Mutating a minibinder against a SpoIIAA-like protein

The target is a SpoIIAA-like protein from Marinifilum flexuosum.

Target sequence: MADVVYDKVEVKNSCVIIRSFYGFVEIHEVLDSFLHMRDSLICKNVIGIVTDFESANLNFKLSDLEIVVKHINNEGIYKNIKLAIVVDTPKKTVFPIIAQAKLKEAKLKPFASLKAAMNWVCN

Starting binder sequence: MSIEARLERALRRIDESDDDDEDDFELIMEIIKLLMKLNKGDEKVKEPLESSMEFLKAFREAQRQ

The predicted pose of the binder on its target:
Amino acid sequence: MADVVYDKVEVKNSCVIIRSFYGFVEIHEVLDSFLHMRDSLICKNVIGIVTDFESANLNFKLSDLEIVVKHINNEGIYKNIKLAIVVDTPKKTVFPIIAQAKLKEAKLKPFASLKAAMNWVCN
Amino acid sequence: MSIEARLERALRRIDESDDDDEDDFELIMEIIKLLMKLNKGDEKVKEPLESSMEFLKAFREAQRQ
């Protein structure tokens, strides 16, 4: 079970959502976080979502990613939003790498730091 | 062995490895190369995968010292 903390950061006339996962993360918690953002946090000025997994233990398999990929591909709201994933180990990068190959319109990339992720989503 | 079968095998090996396994770098690099072969000619997939290769090399360089 994981804790998820959300921050909205204003960048000029735009907004970036930072969501930080702590503890053991199950795939349904990742999907639920996307649904929460869709229903409550995403609005027209959101240009990026930074997902910070540095304090997370990813407790799901690569095959579990399909439900998240389907959600992103089926929702038009993500096509103009950059999805940055902050990771602290090479193994954690495999999840964004697989996801980015399966996404149709959304842009997704892994990063080693929050600073690098913020720079990418804002430029 | 098909590219799809090689990819599935590599993905299964990553799922079974520990988070700090030194062999994960080489296995993830293989996964990226297989994904590039499967998606040959699709620039929407090629650019992010190349960026991820550069990212992983930087990860490895930082771990060496």

All structures and binding effects described here are computed; none come from measurements.

Step 1. Would you classify L49H as affinity-enhancing, affinity-reducing or neutral? Result: Strongly affinity-reducing, by prediction. Leu49, in the binder's third helix, only grazes target Ile97 and Gln100, yet with histidine the complex cannot be modelled reliably. Those light contacts hardly explain the loss; leucine may help hold the binder's own helices together.

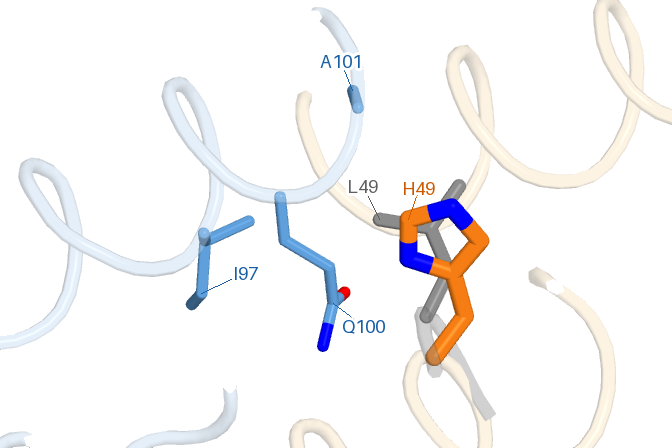
L49H near target Ile97, Gln100 and Ala101, with the old side chain gray, the new one orange and target residues blue. In every panel, a dashed line is a polar contact in that particular model; the discussion ignores those that don't recur across predictions.

Step 2. Does F59L improve binding, or is it a liability? Result: Neither; it is predicted to be about neutral. In helix 3, Phe59 covers target Val87, Asp88, Thr89, Pro90, Thr93 and Ala112. Leucine keeps only Asp88, Thr89 and Pro90. Meanwhile, binder Ile28 gains target Val94 and binder Ile14 loses side-chain contact with target Lys91. A smaller hydrophobic group seems sufficient, but the parent sequence keeps Phe59.

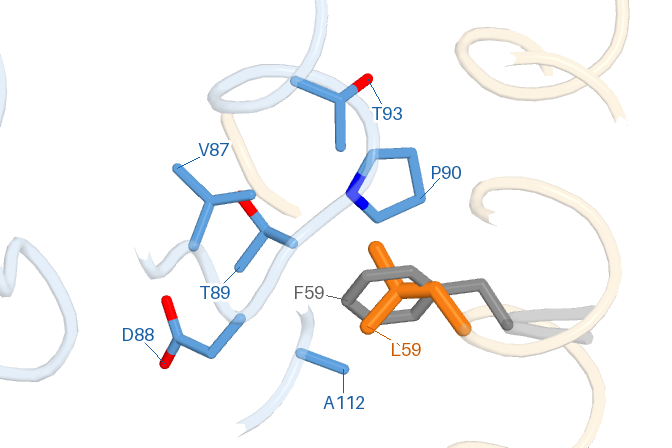
F59L beside target Val87, Asp88, Thr89, Pro90, Thr93 and Ala112.

Step 3. Is binding gained or reduced with A5E? Result: Neither; predicted binding is essentially unchanged. Neither alanine nor glutamate at this helix 1 position makes a lasting contact with the target, which probably explains why the added charge matters so little. Ala5 stays.

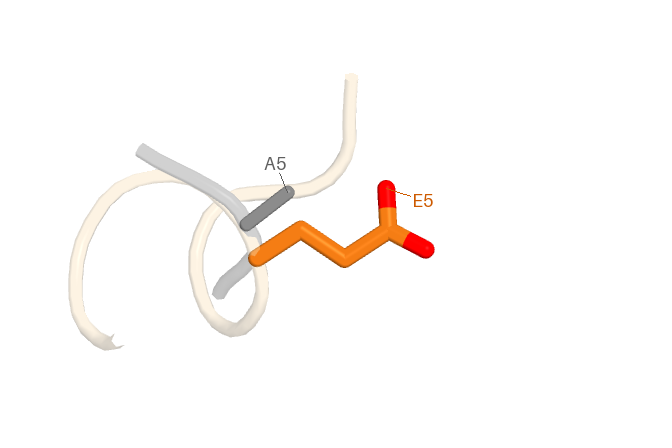
A5E, with no target residue close enough to be drawn.

Step 4. Is it true that S51D would leave binding unaffected? Result: Yes, essentially unaffected in the model. Ser51 in helix 3 hydrogen-bonds to target Lys109, and aspartate forms a salt bridge instead, while binder Ile14 slips off target Lys91. Exchanging one polar interaction for another may gain little, since charged groups must give up water to pair. Ser51 stays.

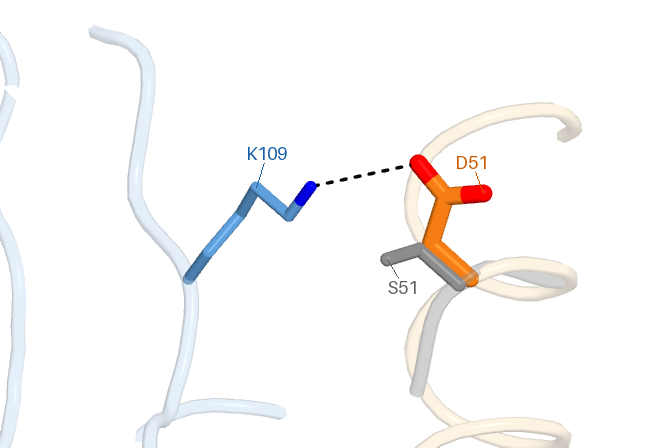
S51D beside target Lys109.

Step 5. Is the L49A variant affinity-enhancing, affinity-reducing or neutral? Result: Affinity-reducing, by prediction. Alanine removes most of the helix 3 side chain that brushes target Ile97 and Gln100, and no dependable binding arrangement emerges. Alanine suits helices well, so this and the histidine result suggest a need for leucine's hydrophobic bulk.

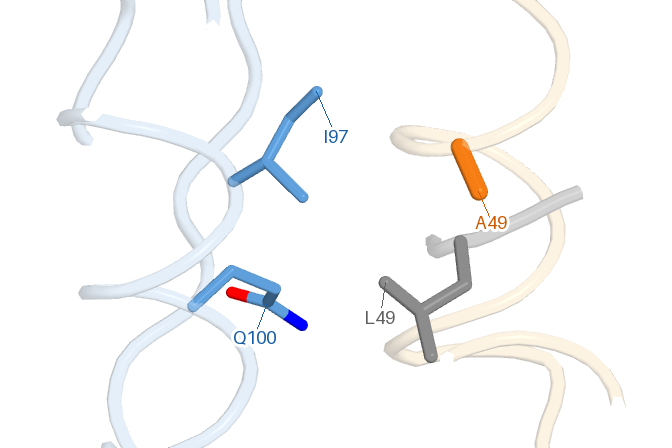
L49A near target Ile97 and Gln100.

Step 6. Does D15M help binding, or is it a liability? Result: It greatly improves predicted binding. Asp15 in helix 1 touches target Lys61 and Leu62 and hydrogen-bonds to the Leu62 backbone. Methionine gives up that bond and Lys61, but lies against Leu62 and Phe95, a greasy surface that probably prefers a flexible nonpolar chain to a charge. Binder Ile28 and Leu35 also gain target Val94 and Ile97, respectively, and binder Glu47 forms a salt bridge with target Lys109. D15M enters the parent sequence.

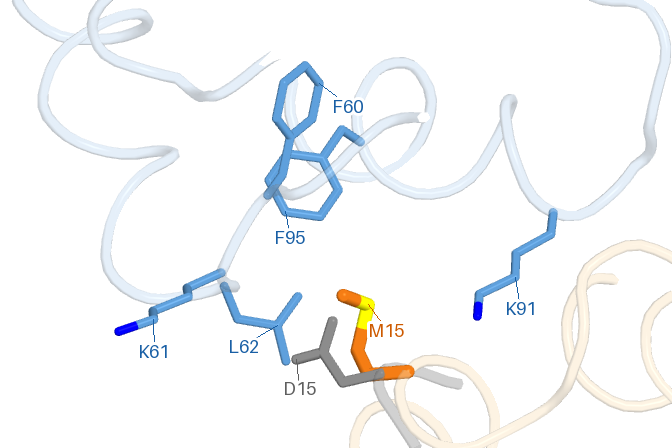
D15M among target Phe60, Lys61, Leu62, Lys91 and Phe95.

Step 7. Is binding gained or reduced with L56Q? Result: Sharply reduced, the prediction says. Leu56 in helix 3 rests against target Pro90; with glutamine, the binder cannot be placed with confidence. A polar amide is probably a poor partner for proline's nonpolar ring.

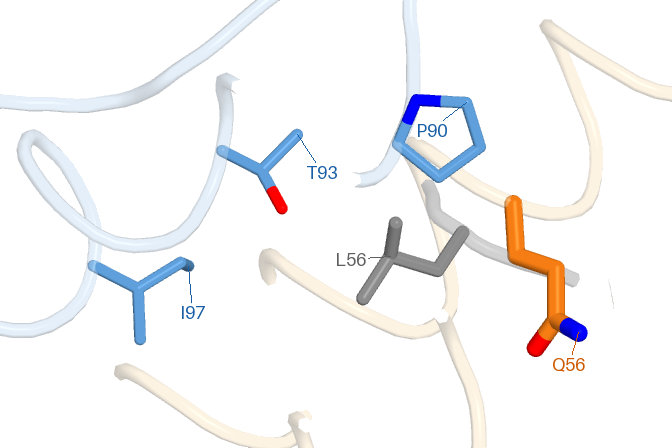
L56Q near target Pro90, Thr93 and Ile97.

Step 8. Would I28Q leave binding unaffected? Result: No, predicted binding would drop steeply. Ile28 in helix 2 nestles against target Pro90 and Val94, and the glutamine variant yields no trustworthy complex. Neither target side chain can hydrogen-bond to an amide, so this patch appears to need a hydrophobic partner.

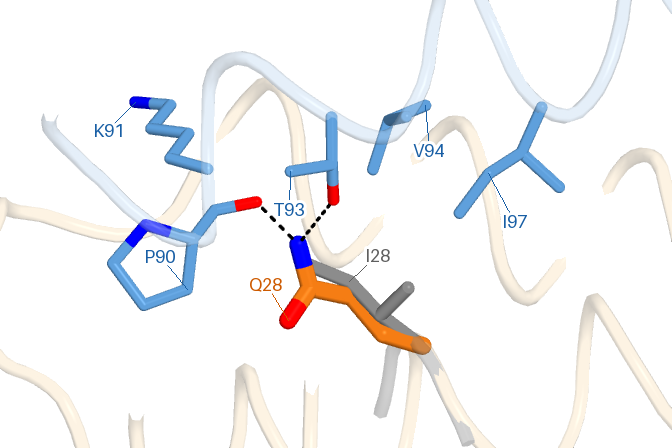
I28Q facing target Pro90, Lys91, Thr93, Val94 and Ile97.

Step 9. How would you classify Q63K: affinity-enhancing, affinity-reducing or neutral? Result: Affinity-enhancing, by prediction. Gln63, near the end of helix 3, has no stable target contact, whereas lysine hydrogen-bonds to the backbone of target Asp88. Its longer reach and positive charge plausibly suit this acidic spot. Binder Asp21 and Ser51 also settle against target Pro90 and Lys109, respectively, while binder Lys44 loses a hydrogen bond to the target's Lys104 backbone. Q63K joins D15M in the parent sequence.

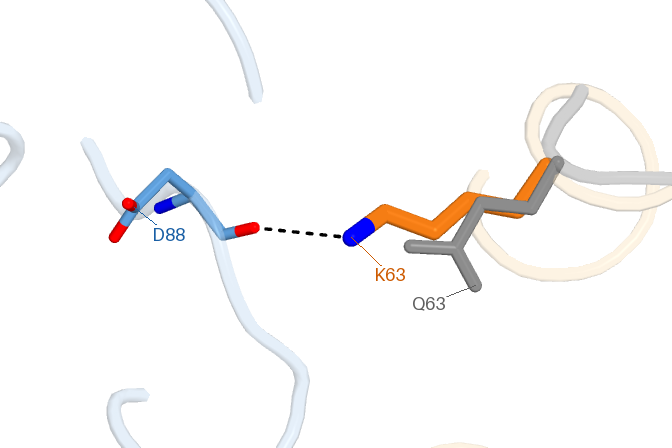
Q63K beside target Asp88.

Step 10. Is R60L an improvement or a liability? Result: It is a major predicted liability. Neither arginine nor leucine at this helix 3 position engages the target consistently, and the only change is a new contact between binder Leu56 and target Thr93. The contacts do not explain the loss.

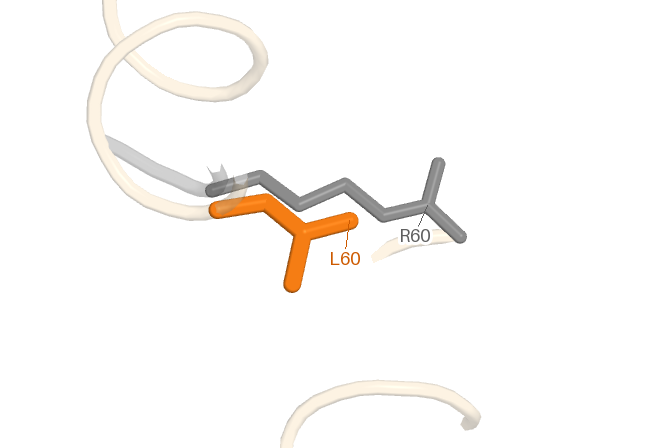
R60L, with no target residue near enough to be shown.

Step 11. Is binding gained or reduced with I28V? Result: Reduced, in the model. Valine is one carbon shorter and trades isoleucine's firm contacts with target Pro90 and Val94 for glancing ones with Pro90, Thr93, Val94 and Ile97. Further along helix 2, binder Leu35 loses target Ala101. Taken with the glutamine result, this suggests that position 28 needs both nonpolar character and enough reach.

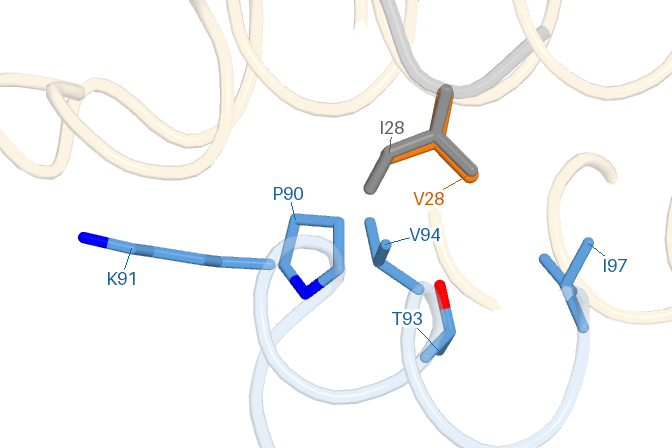
I28V facing target Pro90, Lys91, Thr93, Val94 and Ile97.

Step 12. Is it true that V45F would leave binding unaffected? Result: No, computed binding would fall a long way. Val45 in helix 3 meets target Ala101, and phenylalanine reaches Leu103 as well. Binder Asp20 and Leu56 gain target Pro90 and Thr93, respectively, but binder Asp21 loses Pro90. Target Lys91 also loses its backbone hydrogen bond with binder Ile14 and its salt bridge with binder Asp19. The bulky ring may shift the binder enough to disturb these distant links.

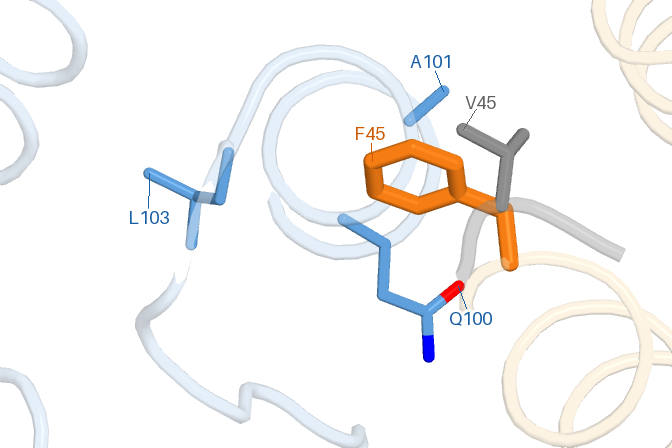
V45F near target Gln100, Ala101 and Leu103.

Step 13. Should D19E be classed as affinity-enhancing, affinity-reducing or neutral? Result: Strongly affinity-reducing, by prediction. Asp19, in the loop between the binder's first two helices, forms a salt bridge with target Lys91. Glutamate carries the same charge but holds no lasting contact, and binder Asp21 leaves target Pro90. The extra carbon apparently puts the charge in the wrong place.

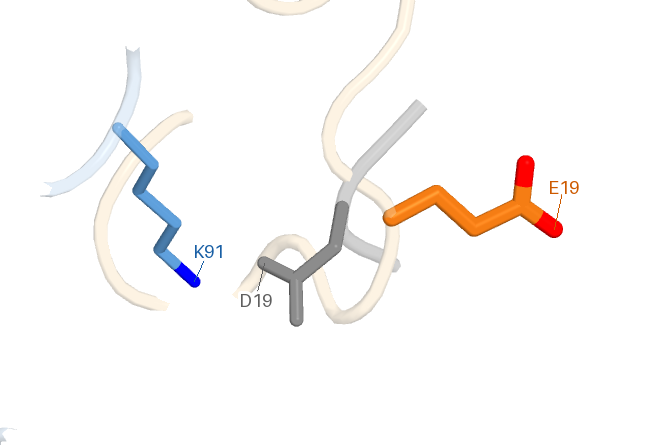
D19E near target Lys91.

Step 14. Does L49Y improve binding, or is it a liability? Result: It is a severe predicted liability. Replacing the helix 3 leucine that skims target Ile97 and Gln100 with tyrosine leaves the complex uncertain. Small, polar and aromatic replacements all fare worse, suggesting that leucine's particular shape matters, perhaps within the binder's fold.

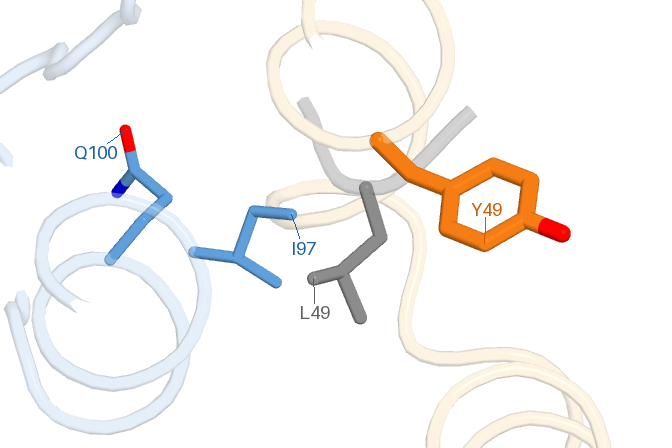
L49Y near target Ile97 and Gln100.

Step 15. Is binding gained or reduced with L11K? Result: Gained, according to the prediction. Leu11 in helix 1 contacts target Leu62 and Ile98, and lysine keeps both, probably using its hydrocarbon stem while its charge stays in water. Binder Asp24 gains target Pro90, binder Ile28 trades target Val94 for Lys91, and binder Ser51 hydrogen-bonds to target Lys109. Binder Ile14 loses its backbone hydrogen bond to target Lys91, and binder Phe55 loses target Val87. These mixed shifts give no single clear cause. L11K joins D15M/Q63K in the parent sequence.

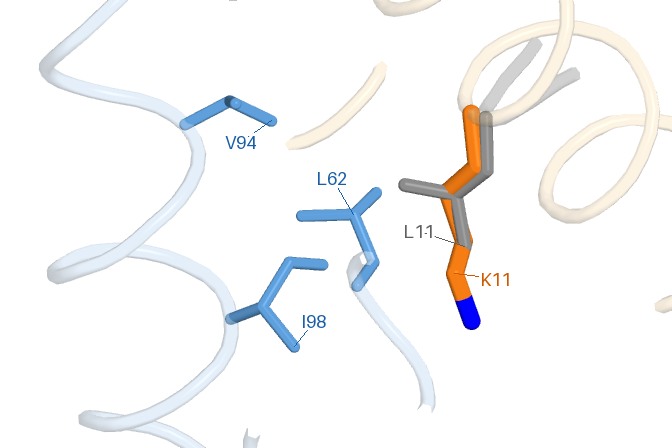
L11K beside target Leu62, Val94 and Ile98.

Step 16. Would D21E leave binding unaffected? Result: No, predicted binding would drop. Glutamate at this helix 2 position touches target Pro90 as aspartate does, but binder Asp24 and Phe25 both lose that proline. The longer side chain may keep its neighbours from closing around the ring. Asp21 stays.

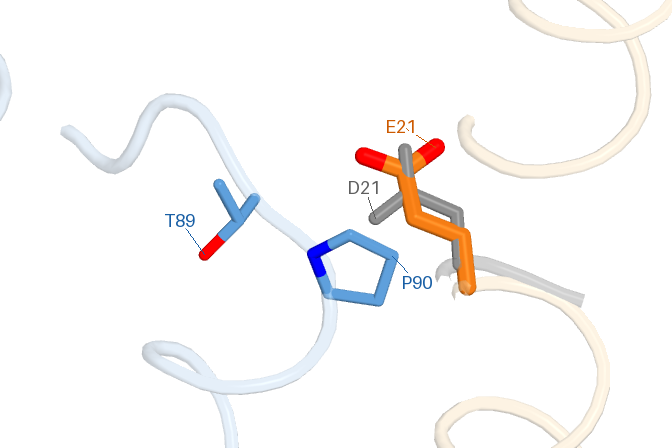
D21E beside target Thr89 and Pro90.

The best design overall is L11K/D15M/Q63K, with a confidently modelled interface and predicted binding far better than the starting binder's.

Final binder sequence: MSIEARLERAKRRIMESDDDDEDDFELIMEIIKLLMKLNKGDEKVKEPLESSMEFLKAFREAKRQ

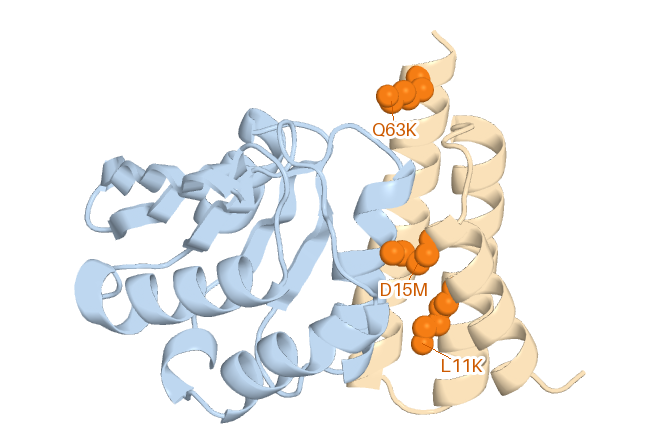
The final complex, with the target pale blue, the binder pale orange and side chains that differ from the start as orange spheres.

The predictions favor a binder that covers the target's largely nonpolar surface from Pro90 to Ala101, together with Leu62 and Phe95. On the binder, this means methionine at 15, isoleucine at 28, a compact valine at 45 and leucine at 56. Leu49 is worth keeping despite its light contact, and position 59 accepts phenylalanine or leucine. Binder Ile14, Ile32, Leu35 and Phe55 also carry the interface, though no step tests them.

Among polar residues, the models favor short aspartates at binder positions 19 and 21, against target Lys91 and Pro90, and lysine at 63 for the target's Asp88 backbone. Lysine outperforms leucine at binder position 11, and either serine or aspartate at 51 can serve target Lys109. On the binder, the predictions argue against glutamine at 28 or 56, a shorter side chain at 28, an aromatic ring at 45 or 49, lengthening either favored aspartate, and replacing Arg60 with leucine.